# Substitutions in a nanobody against a Corynebacterium HipA-like kinase domain

Target, a HipA-like kinase domain-containing protein from Corynebacterium (possibly a single domain of it): MSAENIVSLEAHRRQRERIELAIIGEVAWGTGTKPFLGRASDGKMYWCKRLESDHGREAVVNEVAASIIGDRLGARVRPWNIIYVPEGLRNSMVGAGLQRYRLSGTPLFGSETLHSGTLQQDFEVIPHVTDDSNPNQIPKLIAMWVLCNAQEDLQILVDSADDYALWSIDHGLWFDSAPYPWGFSPIDSPTGVPRIPMLREKIPTRSWNKAIDALDRLDKSLCDVLWDALPPEWGISESEANALINYALSRKDTTGDILKRYRDKQGI

Starting binder, a 116-residue nanobody (VHH): EVKLVESGGGLVQPGGSLRLSCAASGSTFRLLAMGWYRQTPGKQRDLVADIFSNDKAFYGDSVKGRFTISRDNTKNTVYLQMNSLKPEDTAVYYCYGIDQYRRAYWGQGTQVTVSS

In silico complex, binder last:
């Protein structure tokens, strides 16, 4: 099979599996990325983020990278997709007044909405620690925050229809990237380790150990996963994608130490 | 705080029609999306229809062509016209909304029963 045939088969497979924007809704307020509600060809509703936001291209790349790392940890990250903009929707006006912009043809990052979810942000105390599945999730979320250096504006959805299950969302400023290029702060710098919200309730030792085991299994195979997930239209080089994953992997030892301290102090 | 109040449910024969209303009251928050889910006992809520504040609508496959969603942004009210009703449409119908700050709201539900 020639190289041309291999590329053709891959292009055909990708086009058959592509999720396209179908309906453009309205822009959310109070954010620098100005995400909009959209309905995609899979029938699902997404919060859509574009490459050309005020937070730079890094914001959508961070969303993909954090989601891939979270998925590998088994952390509850909202289902996400790359959403392609069909020809007929290019240059569409999105939003109103000062929040409006024209939509380019560049693929979007889409985070599935959770209609039973309540947004919590800037929380000082981790909520719903003992509800149903959350004891197994919170150690993995803490790992994700430390690995990805989640310095500001932690955001979660709390699903009251699913025993207050916690879902991680809005990762655009992670990796020490707001608002400029990735800074990749070293662990020993003032911005090297994020502030972790207070954990007021104890979590079984078994749950901490599950997160530690998942952390230990992270490896450089994530580099290929991220690179394959990034649309070429975003213009991110392979070395830039690898730098994100290598940054997170370089933080494994510190993350492990943090989880073990929680296990030893907060375990039951 | 935003409250969503449904009305218009009831008992109807197969082939009949009902019109549901859902009014949002409280804050001056703008609802970016409003819509309807329905639930039968023992099952998860299913999307019926929703509509963005720019009047773009989406319908679940089982109601497409029979139901029409519309909204009145000046009253923060969404309407669901349900025609050609079937016994399978029997459910509790819940209004929901999403505001400009990405917060979600649910109504208390209204019963729709389609039986001969």
């Amino acid at each position: 099979m020639s190289a041309e045939n291999i590329v053709s088969l891959e292009a055909h497979r990708r086009q058959r599996e592509r999720i396209e924007l179908a309906i453009i809704g309205e822009v959310a307020w109070g954010t620098g990325t100005k995400p909009f509600l959209g309905r995609a060809s899979d029938g699902k509703m997404y919060w859509c983020k574009r490459l050309e936001s005020d937070h730079g291209r890094e914001a959508v790349v961070n969303e993909v990278a954090a989601s891939i790392i979270g998925d590998r940890l088994g952390a509850r990250v909202r289902p996400w997709n790359i959403i392609y903009v069909p020809e007929g929707l290019r240059n569409s006006m999105v939003g109103a007044g000062l929040q409006r912009y024209r939509l380019s043809g560049t693929p979007l990052f889409g985070s599935e909405t959770l209609h039973s979810g309540t947004l919590q942000q800037d929380f000082e105390v981790i909520p719903h620690v003992t509800d149903d599945s959350n004891p197994n999730q919170i150690p993995k979320l803490i790992a994700m925050w430390v690995l990805c250096n989640a310095q500001e504006d932690l955001q979660i959805l709390v699903d009251s229809a699913d025993d207050y299950a916690l879902w991680s969302i809005d990762h655009g400023l992670w990796f020490d990237s707001a608002p400029y290029p990735w800074g990749f702060s070293p662990i020993d710098s003032p911005t090297g380790v994020p502030r972790i919200p207070m954990l007021r309730e104890k979590i079984p030792t078994r749950s901490w150990n599950k997160a530690i085991d998942a952390l230990d299994r992270l490896d450089k195979s994530l580099c290929d996963v991220l690179w394959d997930a990034l649309p070429p239209e975003w213009g991110i080089s392979e070395s830039e994608a690898n730098a994100l994953i290598n940054y997170a992997l370089s933080r494994k030892d510190t993350t492990g130490d943090i989880l073990k301290r929680y296990r030893d102090k907060q375990g039951i | 705080e935003v409250k969503l109040v449904e009305s218009g449910g009831g008992l109807v024969q197969p082939g009949g029609s009902l019109r549901l209303s859902c009014a949002a009251s409280g804050s001056t928050f703008r609802l970016l999306a409003m819509g309807w889910y329905r639930q039968t006992p023992g099952k998860q809520r299913d999307l019926v229809a929703d509509i963005f504040s720019n009047d773009k609508a989406f319908y679940g496959d089982s109601v497409k062509g029979r139901f029409t969603i519309s909204r009145d942004n000046t009253k923060n009210t969404v309407y669901l016209q349900m025609n050609s009703l079937k016994p399978e449409d029997t459910a509790v119908y819940y209004c929901y909304g999403i505001d400009q700050y990405r917060r979600a709201y649910w109504g208390q539900g209204t019963q729709v029963t389609v039986s001969s």

The site consisted largely of target strands, including I23 to E26, L37 to R39, M45 and W47, bordered by loops bearing W29, H115 and D170. Residues are numbered sequentially along each chain, not by an antibody scheme. Every structure and outcome here came from computational prediction, and none was measured in an experiment.

At the start, the binder's CDR2 laid F52 and F58 on the strands and paired D50 with target R39, while CDR1 met target E26. CDR3 reached target W29, W47 and D170, and the binder's framework residues Y37 and W106 lay against target H115. Each variant was built on, and compared with, the best design up to that point, called the working design.

## A104S

The A104S variant outperformed the starting design in silico. In CDR3, A104 had only grazed target H115 and G117, and serine made the same light contacts while also brushing L114. A small hydroxyl group may suit a position beside a loop with accessible backbone, although these faint contacts did not establish a cause. A104S entered the working design.

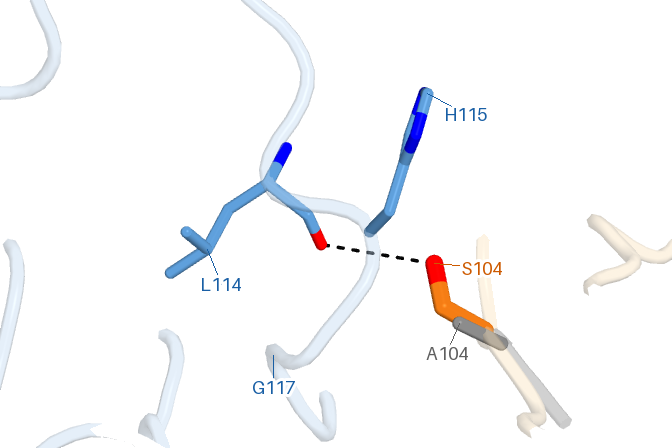
A104S beside target L114, H115 and G117, with the old side chain in gray, the new one in orange and target residues in blue. The close-ups each come from a single predicted structure, whose polar contacts are dashed; the description keeps to bonds found in a majority of the models.

## S53H/S104F

With S53H/S104F, the ranking stayed about level. In CDR2, histidine rested against target E26, which S53 had hardly reached. In CDR3, phenylalanine replaced the light touch of S104 with packing against target T113, L114 and H115. Both larger side chains found room, but the added contact brought no net benefit, and their separate effects could not be told apart. Both serines stayed.

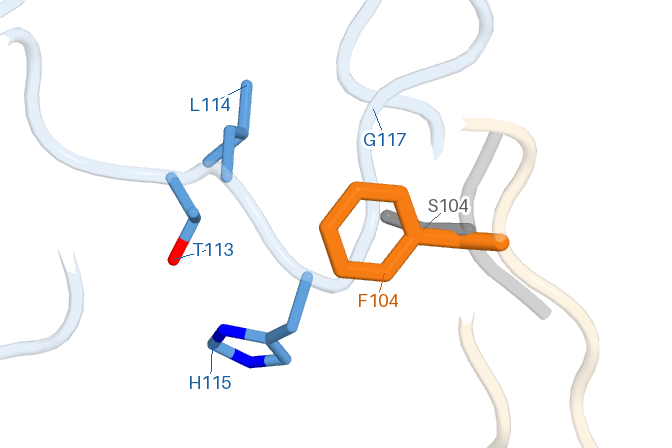
S104F with target T113, L114, H115 and G117.

## F58D

F58D ranked far worse than the working design. The CDR2 phenylalanine had lain against target I23, R39 and G43, and with aspartate the complex could not be modelled with confidence. A negative charge near an arginine might look attractive, but the substitution removed a broad ring able to cover both a hydrophobic side chain and the flank of R39. That loss was a plausible cause, and F58 was retained.

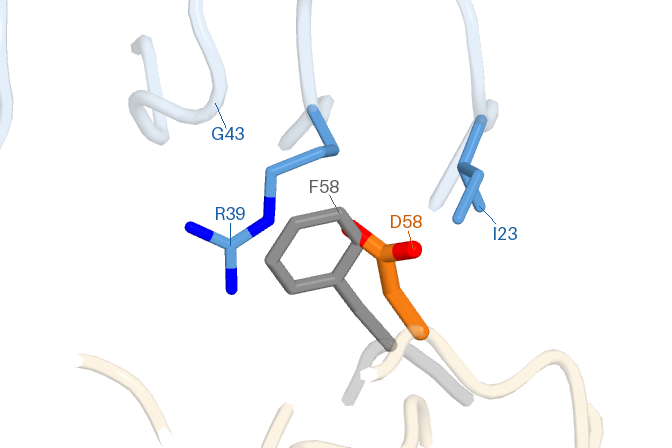
F58D with target I23, R39 and G43.

## Y96T

Y96T ranked better. At the base of CDR3, Y96 had contacted target H115 in the starting model, but in the working design it only skimmed target M45. Threonine packed against H115. A compact polar side chain may have fitted beside the histidine more easily than a bulky phenol ring. Y96T joined A104S in the working design.

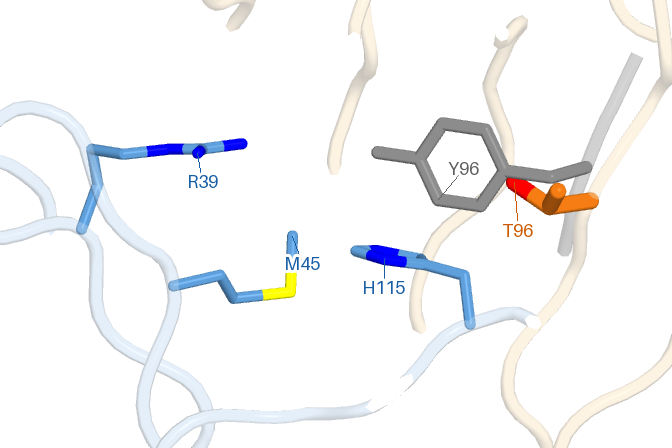
Y96T with target R39, M45 and H115.

## T96V

Replacing that threonine with valine, T96V, underperformed in silico. Valine still packed against target H115, and binder I98 gained a contact with the same histidine, so the contacts did not account for the decline. The two side chains are nearly the same shape, with a methyl in valine where threonine has a hydroxyl. This suggested that polarity mattered here, although no hydrogen bond from T96 was seen. Threonine stayed.

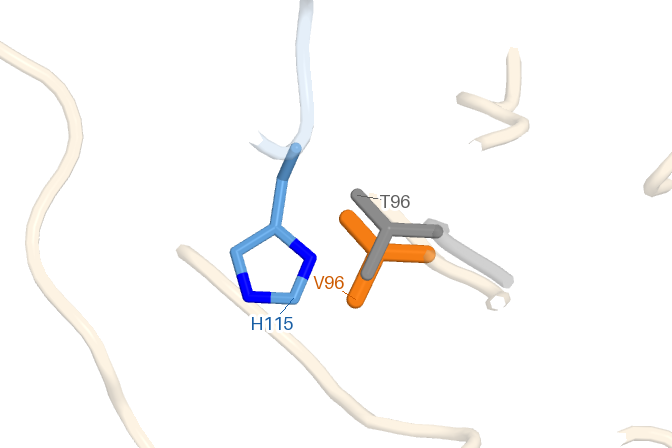
T96V with target H115.

## L32I

L32I left the ranking essentially unchanged. In CDR1, leucine had packed against target E26, and isoleucine extended this to target L37 and W47. Binder R30 also formed a salt bridge with E26, as it had in the starting model. Either aliphatic side chain appeared to suit this spot, and the wider contact gave no advantage, so L32 was kept.

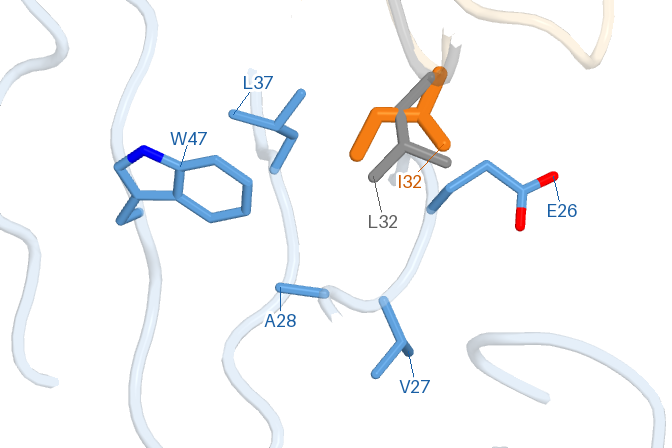
L32I with target E26, V27, A28, L37 and W47.

## F52Y

The F52Y variant underperformed by a wide margin in silico. F52 sat in CDR2 over a patch formed by target I23, I24, G25, L37, G38 and M45. Tyrosine kept part of this packing but lost I24 and G38. Glycines leave a strand's backbone open to a flat ring, and the surrounding side chains here were hydrophobic. The added hydroxyl probably lacked either room or a polar partner in such a close fit. The substitution was rejected.

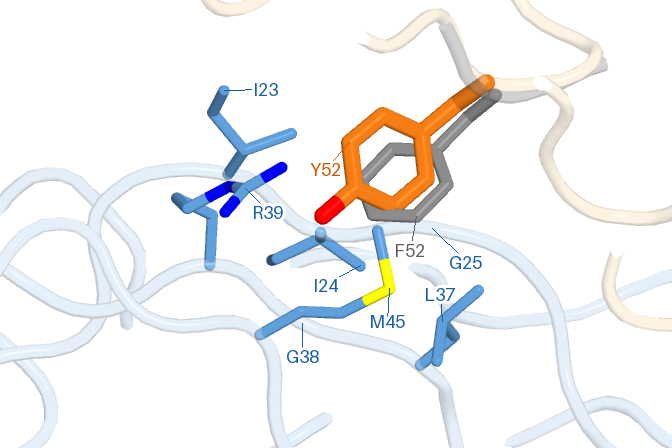
F52Y with target I23, I24, G25, L37, G38, R39 and M45.

## F58Y

F58Y ranked about the same as the working design. Tyrosine lay against target R39 and G43, just as phenylalanine now did, and binder W106 picked up a contact with target A161. The hydroxyl that had been so costly at position 52 was tolerated here, perhaps because this ring lay in more polar surroundings beside the arginine. The working design kept F58.

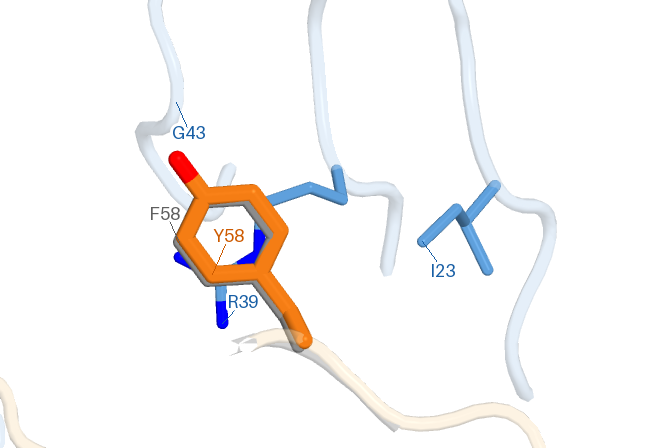
F58Y with target I23, R39 and G43.

## F58N

With F58N, the design ranked far worse. Asparagine still touched target R39 but no longer reached G43. New contacts elsewhere did not compensate: binder R30 paired with target E26, binder A33 met target M45, and binder F52 met R39. Because neutral asparagine fared badly, as aspartate had, the missing ring was a likelier explanation than charge alone. F58 remained.

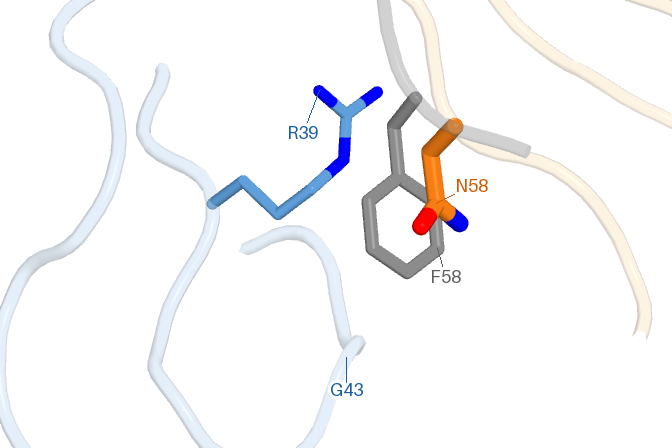
F58N with target R39 and G43.

## F58P/T96V

The pair F58P/T96V underperformed in silico. Proline made no consistent contact with the target, giving up R39 and G43, while valine stayed against target H115. The binder settled into a shifted pose. Its Y37 traded packing on H115 for a hydrogen bond to the backbone of target S116, its S53 lost a hydrogen bond to target E26, and its I98 left target L37. Binder R30 and A33 gained contacts with target E26 and M45, respectively.

T96V had already ranked worse alone, so the share due to proline was uncertain. Neither substitution was carried forward.

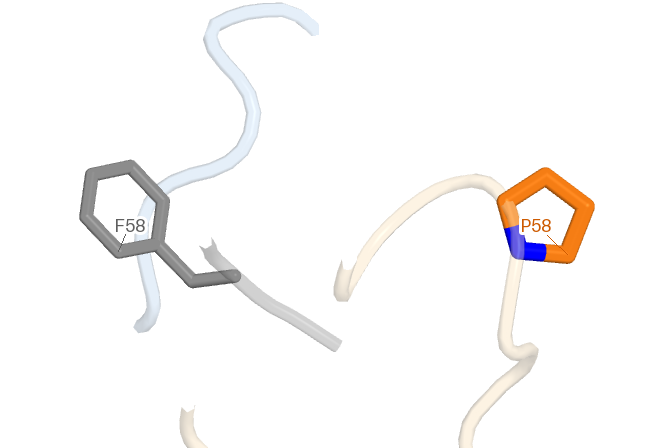
F58P, with the old binder superimposed on the new pose and no target residue near enough to draw.

## N54G/F58Y

N54G/F58Y ranked worse. In CDR2, N54 had made a hydrogen bond to the backbone of target I24, whereas glycine had no lasting contact. Tyrosine preserved the packing against target R39 and G43, and the salt bridge from binder R30 to target E26 appeared again. Since F58Y alone had been neutral, N54G was the probable cause, through the lost hydrogen bond or a more flexible loop. The pair was dropped.

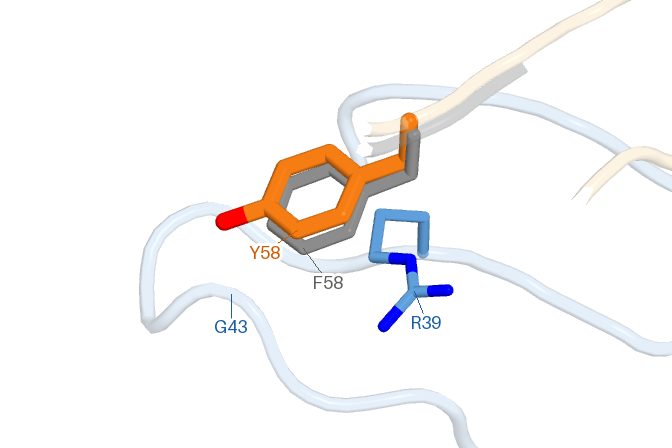
F58Y, from the N54G/F58Y variant, with target R39 and G43.

## F58H

F58H performed on a par with the working design in silico. Histidine kept the contact with target R39 but not G43, while binder R30 paired with target E26 and binder W106 touched target A161. Asparagine had also contacted only R39 and had ranked far worse. The difference suggested that a flat aromatic ring against the arginine mattered more than reaching G43. F58 was left in place.

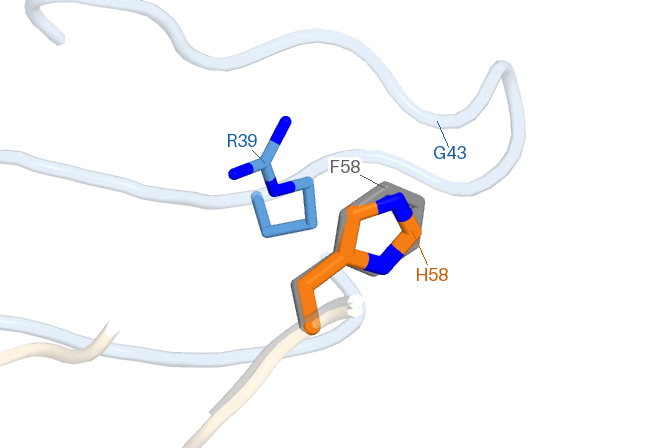
F58H with target R39 and G43.

## F29V

The ranking hardly moved with F29V. The binder's F29, in CDR1, had only brushed the target's W29, and valine had no stable contact. The salt bridge from binder R30 to target E26 was gained, but it had by now appeared in both neutral and worse variants and was a poor guide to outcome. The ring at position 29 seemed to contribute little, and the substitution was not adopted.

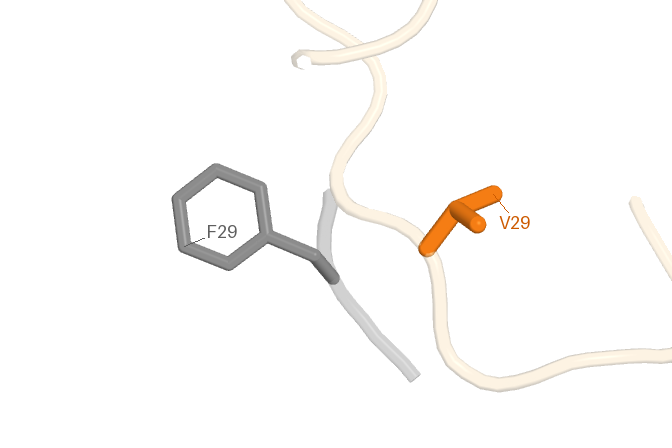
F29V, with the old binder superimposed on the new pose and no target residue within drawing range.

## R102M

R102M ranked neither better nor worse. In CDR3, arginine had packed against target A28 and W47, made a hydrogen bond to target Q155 and formed a salt bridge with target D170. Methionine lost both polar interactions, kept the packing and added target P35. The long nonpolar stretch common to both side chains may have been what counted, or the new packing may have offset the loss. R102 stayed.

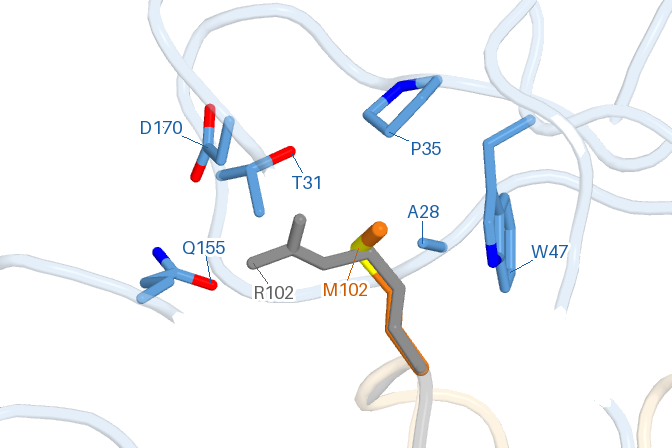
R102M with target A28, T31, P35, W47, Q155 and D170.

## F58Y/Q100P

Together, F58Y/Q100P outperformed the working design in silico. Tyrosine covered target I23 as well as R39 and G43, and binder L32 gained a contact with target L37. In CDR3, proline preserved both of glutamine's interactions with target W29, the packing and a hydrogen bond between the two backbones.

Proline restricts the backbone and may have held the loop in a shape suited to W29. The neutral result for F58Y alone pointed toward Q100P, but proline was never tested by itself, and the gain may have needed both. Both entered the working design.

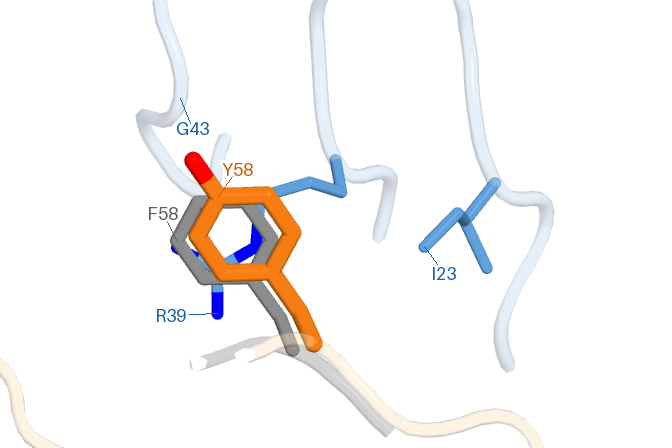
F58Y, from the F58Y/Q100P variant, with target I23, R39 and G43.

## T96A

T96A ranked worse. Alanine packed against target H115 as threonine had, so the contacts again offered no explanation. Both alanine and valine lacked the hydroxyl, while tyrosine carried one on a much larger side chain. Taken together, these variants suggested a preference for a small polar residue, and T96 was retained.

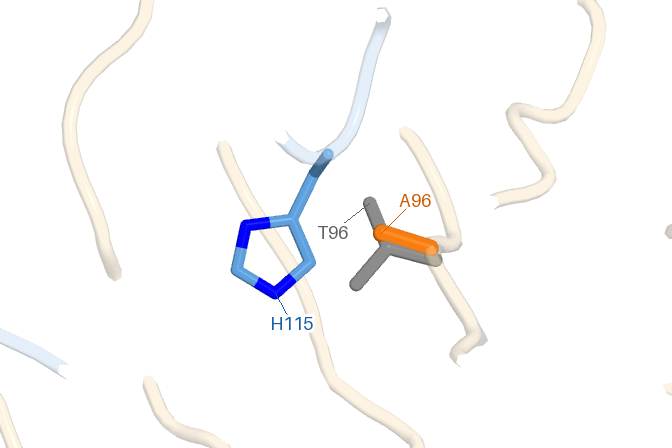
T96A with target H115.

## The resulting design

The best design overall carried F58Y/Y96T/Q100P/A104S and ranked far better than the start.

Final sequence: EVKLVESGGGLVQPGGSLRLSCAASGSTFRLLAMGWYRQTPGKQRDLVADIFSNDKAYYGDSVKGRFTISRDNTKNTVYLQMNSLKPEDTAVYYCTGIDPYRRSYWGQGTQVTVSS

Its interface was predicted with confidence. In this model, binder S104 made a hydrogen bond to the backbone of target L114, a possible reason for the benefit of A104S. Binder S53 made another to target E26.

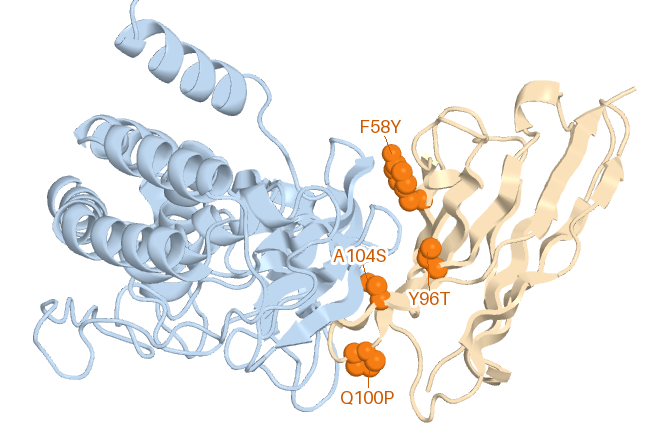
The whole final complex, with the target in pale blue, the binder in pale orange and the side chains that differ from the start as orange spheres.

## What this target wants from a binder

On the target's strands, the predictions favored aromatic rings from CDR2. Binder position 52 did best with phenylalanine over the patch around target G25 and G38. Position 58 accepted phenylalanine, tyrosine or histidine against target R39. N54 appeared worth keeping for its bond to the backbone of target I24. The salt bridge from binder D50 to R39 and the packing of binder I98 on target L37 and W47 were present in both the starting and final models, but neither position was varied.

Beside the target's H115 loop, the predictions favored small hydroxyl-bearing residues, threonine at binder position 96 and serine at 104. Against target W29, they favored proline at position 100, tested only alongside Y58. Binder positions 29, 32 and 102 each tolerated the one alternative tried.

The predictions argued most strongly against tyrosine at 52 and aspartate or asparagine at 58. They also disfavored valine, alanine or tyrosine at 96 and, less directly, glycine at 54. Additional contacts alone were no reliable sign of a better design.